# Reading an antibody interface with a helix-turn-helix protein

The starting design is an antibody Fv that sits against a largely helical surface of a helix-turn-helix protein from an unclassified Rathayibacter.

Target sequence, possibly a single domain: MPLEEIDPVNRAMADELVARYKGKRLNQAQLVEATGINATTMQRIMAGKSAVYVAQLFSLARALETSPEAIVEGAVRRLGDEA

Starting design: VH: QVQLQESGPGLVAPSQSLSITCTVSGFSLSISFVNWVRQPPGKGLEWLGMILFDGSASYNSALKSRLSISKDNSKSQVFLKMNSLHTDDTARYYCARFPLGDEAYWGQGTTVTVSS VL: DIVLTQSPASLSASVGETVTITCRASGNVRNELAWYQQKQGKSPQLLVYYASRLADGVPSRFSGSGSGTQYSLKINSLQPDDFGSYYCQHRYGTTTFGGGTKLEIK

H: and L: mark the antibody's heavy and light chains, and unprefixed residues belong to the target. Numbering is sequential along each chain. All structures and binding effects here come from computation, not from measurement.

The heavy chain covers the target from Lys24 to Leu26, along with Gln30, Ala34, Ala63 and Glu65. The light chain meets Arg20, Thr66 and the helical face bearing Ala70 and Glu73. Each mutant is made from, and compared with, the best design so far, called the template.

## Around Arg20, Gln30 and Glu65

L:Glu32 forms a salt bridge with Arg20 and a hydrogen bond to Thr66. How would L:Glu32 to Gln change the interaction?

Prediction: It would weaken it. No reliable bound structure emerges, but Gln keeps the shape of Glu without its charge, so the salt bridge probably matters.

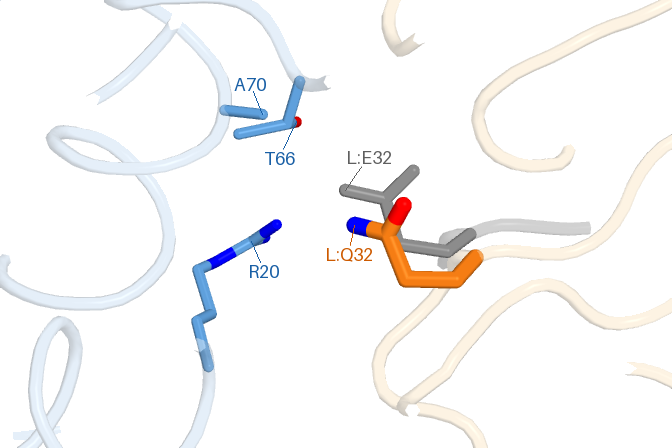
L:Glu32 to Gln, with the old side chain gray, the new one orange, and target Arg20, Thr66 and Ala70 blue. Only one of the repeated predictions is pictured each time, with dashes for its possible hydrogen bonds; a bond that most other predictions lack is treated as absent in the text.

H:Asp54 hydrogen-bonds to Gln30. Is the H:Asp54 to Thr mutant likely to gain or lose affinity?

Prediction: Likely neither; affinity probably holds, and the template stays. Thr only grazes Gln30 and Glu33, while H:Leu52 gains packing against Leu26, perhaps offsetting the lost bond.

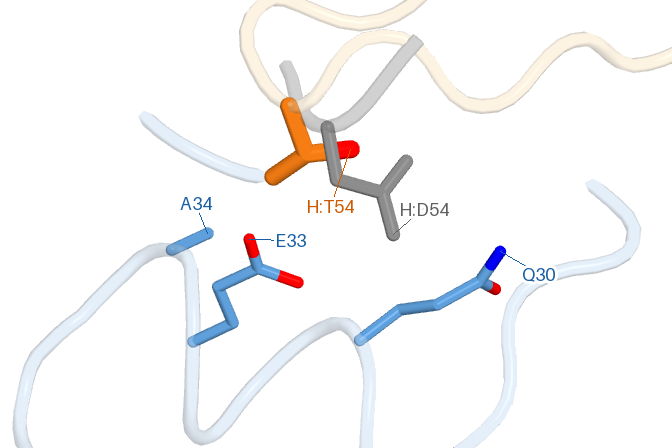
H:Asp54 to Thr beside Gln30, Glu33 and Ala34.

H:Phe33 rests against Lys24, Leu26 and Glu65, with a backbone hydrogen bond to Glu65. What happens to affinity with H:Phe33 to Gly?

Prediction: Affinity falls. The mutant's placement is uncertain, but removing the ring presumably leaves a gap and loosens the loop.

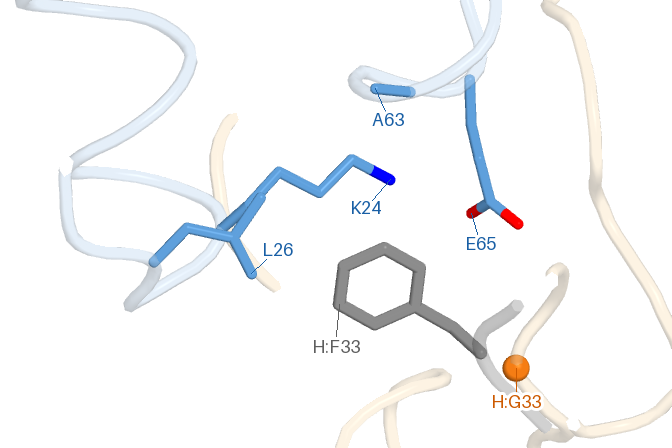
H:Phe33 to Gly among Lys24, Leu26, Ala63 and Glu65.

L:Glu32 to Asp shortens the acid that pairs with Arg20 and Thr66. Does this impair binding?

Prediction: Yes, binding is impaired. There is no dependable model of the new contacts. Since the charge is preserved, reach seems to matter too.

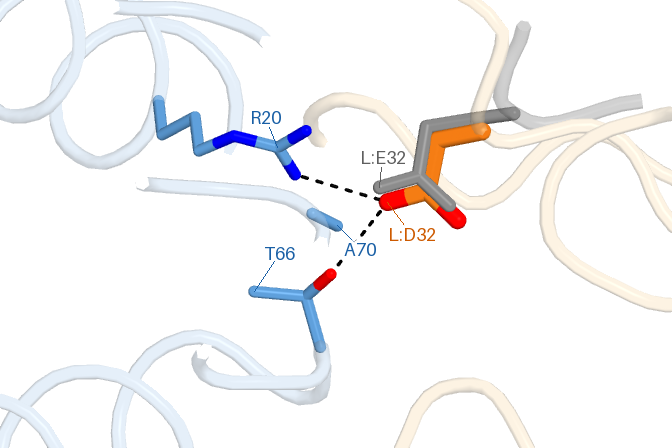
L:Glu32 to Asp beside Arg20, Thr66 and Ala70.

## The CDR3 loops and their neighbours

L:Gly93 lies in light contact with Gly23 and Lys24. How would L:Gly93 to Tyr change the interaction?

Prediction: It would weaken it. The bound arrangement is unresolved. A ring may not fit here, or the loop may need glycine's flexibility.

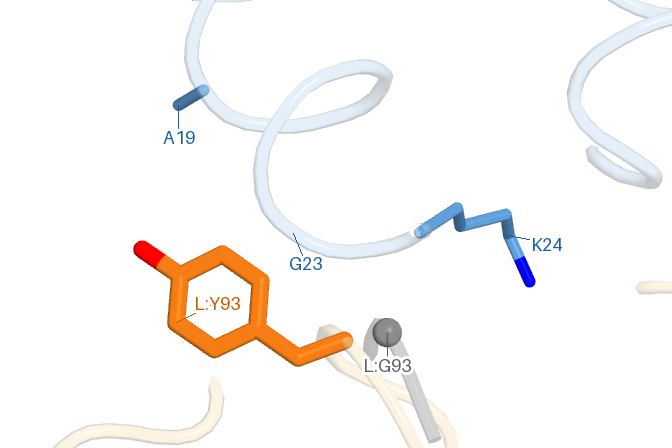
L:Gly93 to Tyr near Ala19, Gly23 and Lys24.

H:Arg97 just brushes Glu65. Is H:Arg97 to Glu likely to gain or lose affinity?

Prediction: Likely to lose affinity. No trustworthy structure shows why, though the reversed charge could repel Glu65 or disturb the base of CDR-H3.

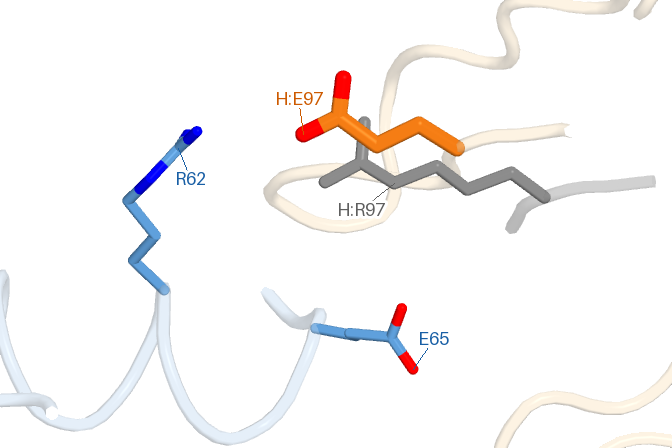
H:Arg97 to Glu near Arg62 and Glu65.

L:Tyr92 lies against Arg20. How does affinity respond to L:Tyr92 to Asp?

Prediction: Affinity falls. The new contacts are uncertain. An acid might seem a natural partner for arginine, but the ring's broad surface apparently serves better.

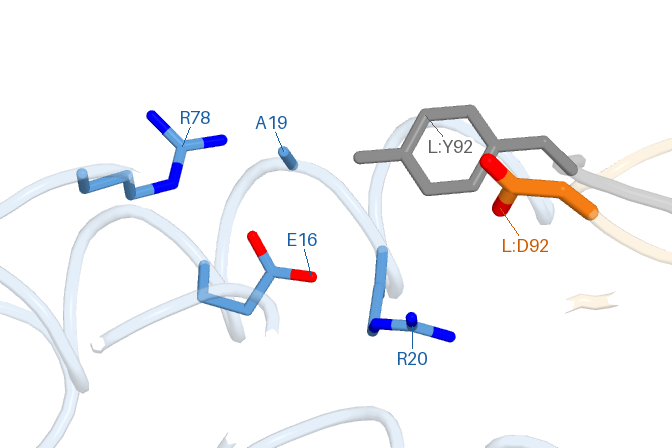
L:Tyr92 to Asp with Glu16, Ala19, Arg20 and Arg78.

H:Phe33 to His changes the ring that meets Lys24, Leu26 and Glu65. Does this replacement impair binding?

Prediction: Yes, binding suffers. The mutant cannot be placed with confidence. Smaller and more polar, His probably makes a poorer partner for Leu26 and the hydrocarbon stem of Lys24.

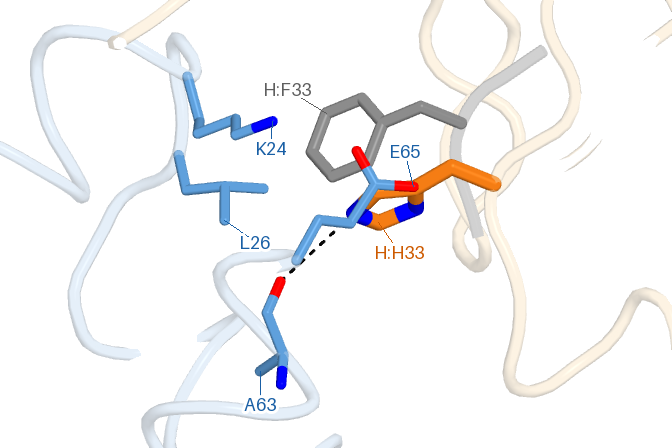
H:Phe33 to His among Lys24, Leu26, Ala63 and Glu65.

H:Pro99 skims Glu65 and Thr66, while L:Arg30 sits near Arg78, another positive charge. How would H:Pro99 to Gln together with L:Arg30 to Tyr change the interaction?

Prediction: The pair would weaken it. No clear binding mode appears. Losing proline's rigidity might outweigh any relief of repulsion, but either replacement could be responsible.

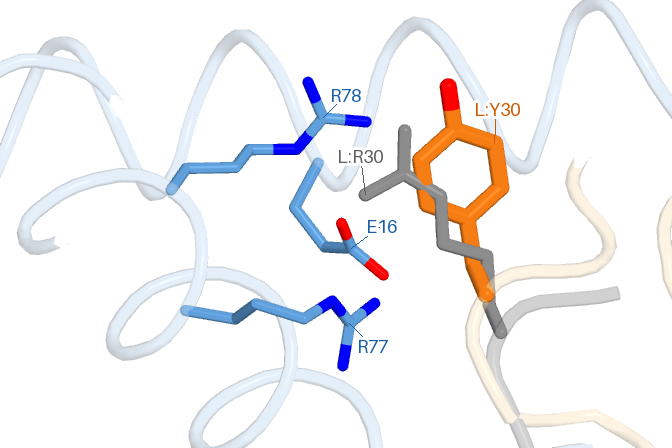
L:Arg30 to Tyr near Glu16, Arg77 and Arg78.

H:Phe98 has only marginal contact with Glu65. Is H:Phe98 to Asp likely to gain or lose affinity?

Prediction: Likely to lose it, so the starting design remains the template. The geometry is uncertain, but as with H:Arg97, an acid near Glu65 may be repelled. The ring may also support its own loop.

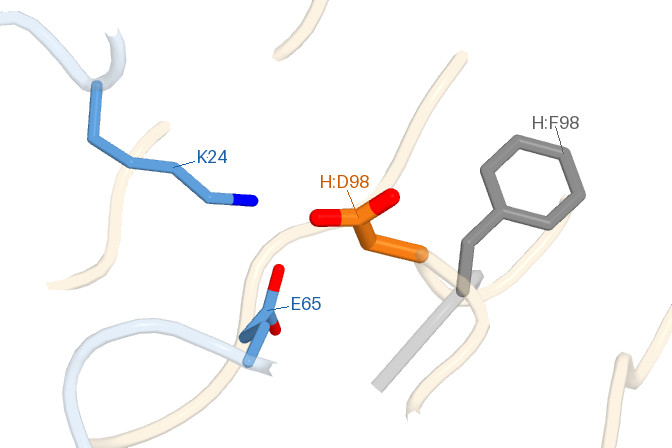
H:Phe98 to Asp near Lys24 and Glu65.

## The Arg25 loop and the adjoining helix

H:Leu52 leans on Arg25. What does H:Leu52 to Tyr do to affinity?

Prediction: Affinity rises, and this mutant becomes the template. Tyr packs against Lys24 as well as Arg25, and H:Phe53 gains contact with Gln30. The flat ring probably covers these long basic side chains more fully.

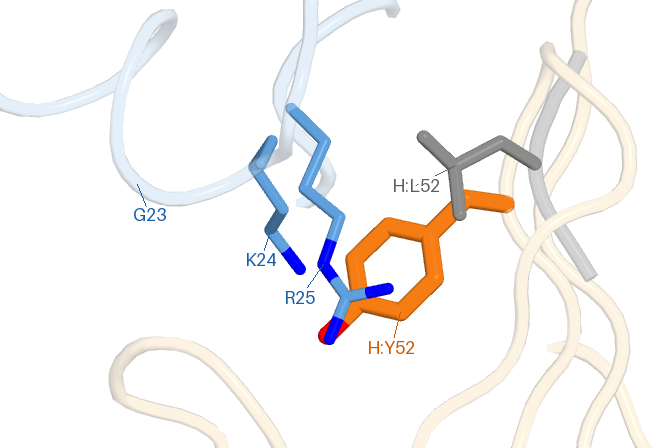
H:Leu52 to Tyr beside Gly23, Lys24 and Arg25.

In this template, H:Ile31 packs against Glu33 and Ala34. Does H:Ile31 to Ser impair binding?

Prediction: No, it improves binding greatly, and Ser is carried forward. It makes no consistent target contact, so the contacts do not explain the gain. Possibly a small polar residue lets the neighbouring loops settle better.

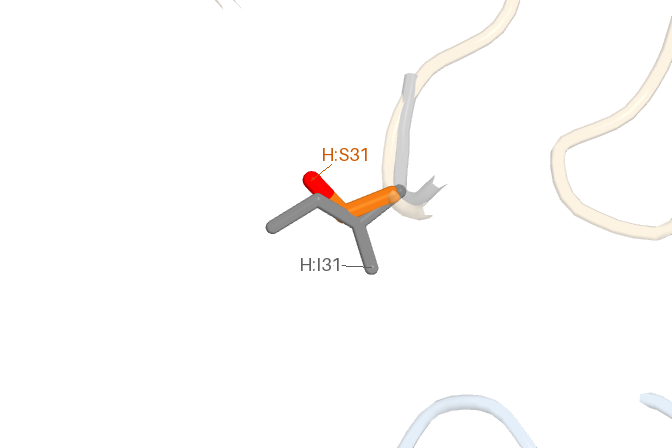
H:Ile31 to Ser, with no target residue near enough to be drawn.

## Across the interface, from Lys24 to Arg77

H:Phe33 now contacts Lys24 and Glu65, while L:Glu32 packs and forms a salt bridge with Arg20 and hydrogen-bonds to Thr66. How would H:Phe33 to Tyr plus L:Glu32 to Trp change the interaction?

Prediction: They would weaken it severely. No credible complex emerges. Trp cannot keep the salt bridge, which fits the earlier losses at that position, but the hydroxyl added by Tyr may also contribute.

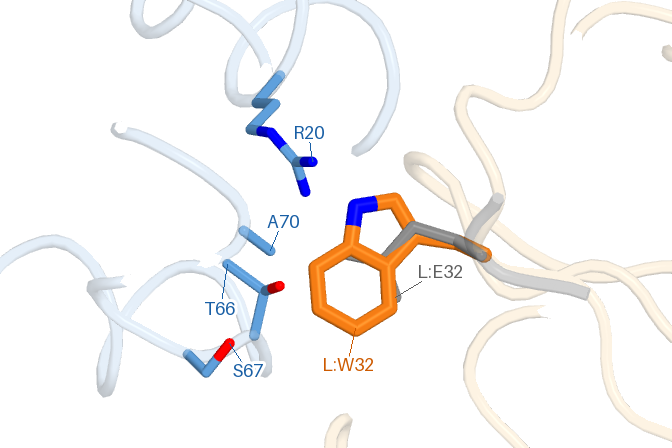
L:Glu32 to Trp with Arg20, Thr66, Ser67 and Ala70.

H:Leu100 grazes Thr66 and Ser67. L:Arg30, still near Arg78, forms a salt bridge with Glu16 in this template. Is a mutant combining H:Leu100 to Lys and L:Arg30 to Met likely to gain or lose affinity?

Prediction: Likely to gain affinity, and both replacements enter the template. Lys rests on Thr66, while Met lies against Gly74 and Arg77, with a backbone hydrogen bond to Arg77. Elsewhere, H:Phe33 reaches Ala63, H:Met50 meets Lys24, and L:Tyr92 meets Glu16. Added packing and reduced repulsion plausibly outweigh the lost salt bridge, though neither replacement can be credited alone.

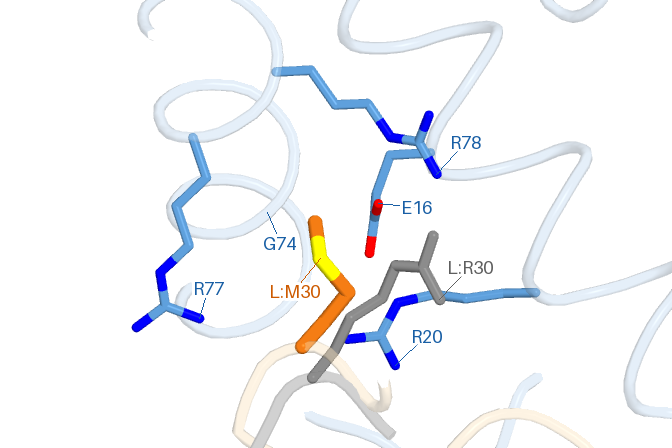
L:Arg30 to Met with Glu16, Arg20, Gly74, Arg77 and Arg78.

H:Tyr52 now hydrogen-bonds to the backbone of Lys24 and covers Arg25 and Leu26. How does affinity change with H:Tyr52 to Leu?

Prediction: Affinity falls, so Tyr stays. Leu keeps only the packing against Leu26, while H:Phe33 loses Ala63 and H:Phe53 loses Glu33. This suggests that Tyr both grips the target loop and steadies its neighbours.

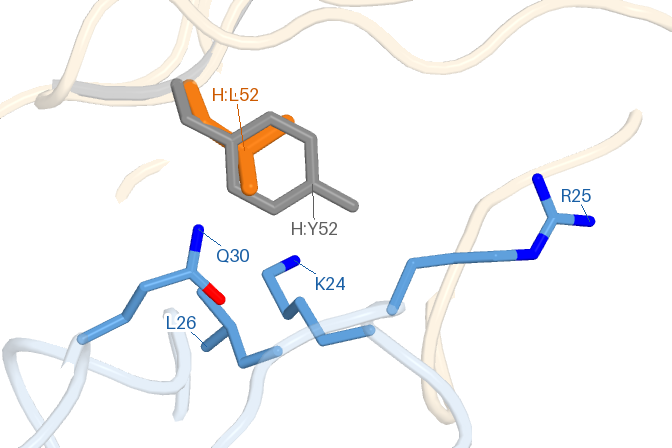
H:Tyr52 to Leu beside Lys24, Arg25, Leu26 and Gln30.

L:Met30 engages Gly74 and Arg77, and L:Asn31 also presses against Arg77. Does L:Met30 to Tyr with L:Asn31 to Thr impair binding?

Prediction: Yes, binding is impaired, and the template is kept. The new residues scarcely reach Arg77, and L:Tyr92 loses its packing against Glu16. A rigid ring and a branched side chain may follow this helix less well, although their effects cannot be separated.

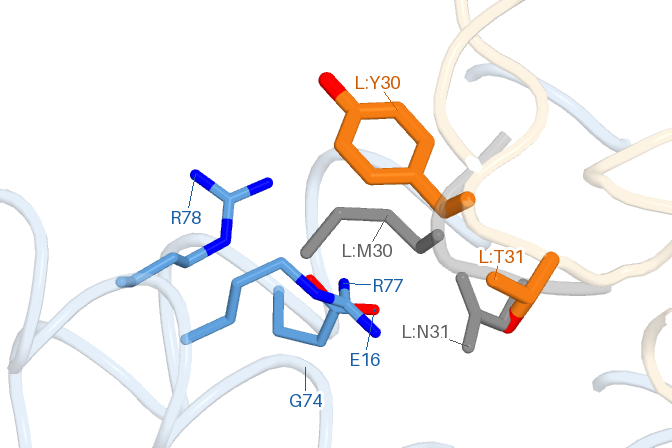
L:Met30 to Tyr and L:Asn31 to Thr near Glu16, Gly74, Arg77 and Arg78.

## The whole interface

The best design carries H:Ile31 to Ser, H:Leu52 to Tyr, H:Leu100 to Lys and L:Arg30 to Met. Its interface is modelled with confidence, and its predicted binding is far better than at the start.

Final design: VH: QVQLQESGPGLVAPSQSLSITCTVSGFSLSSSFVNWVRQPPGKGLEWLGMIYFDGSASYNSALKSRLSISKDNSKSQVFLKMNSLHTDDTARYYCARFPKGDEAYWGQGTTVTVSS VL: DIVLTQSPASLSASVGETVTITCRASGNVMNELAWYQQKQGKSPQLLVYYASRLADGVPSRFSGSGSGTQYSLKINSLQPDDFGSYYCQHRYGTTTFGGGTKLEIK

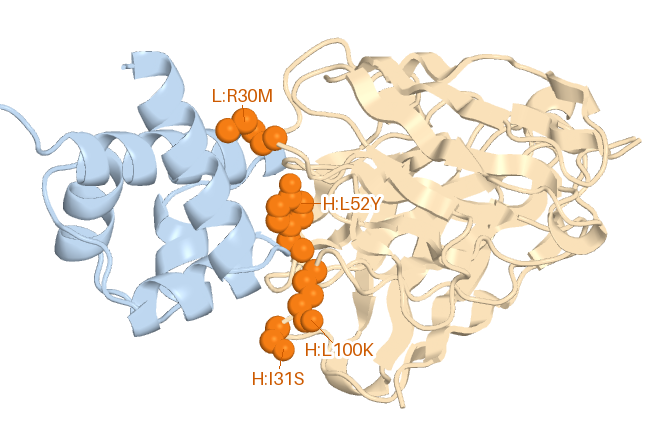
The final complex, with the target pale blue, the antibody pale orange, and side chains that differ from the start as orange spheres.

On the heavy chain, the predictions favour aromatic rings against Lys24 to Leu26: H:Phe33 over Gly or His, and H:Tyr52 over Leu, a preference seen in both directions. They also favour small, polar H:Ser31 over Ile, while H:Asp54 tolerates Thr.

On the light chain, they favour holding Arg20 with the long acid L:Glu32 and the ring of L:Tyr92, and keeping L:Gly93 small. The long, flexible L:Met30 and H:Lys100 are favoured as a pair, against Arg77 and Thr66 respectively.

They argue against acids in place of H:Arg97 or H:Phe98 near Glu65, against shortening or neutralising L:Glu32, and against both tested combinations that put Tyr at light-chain position 30.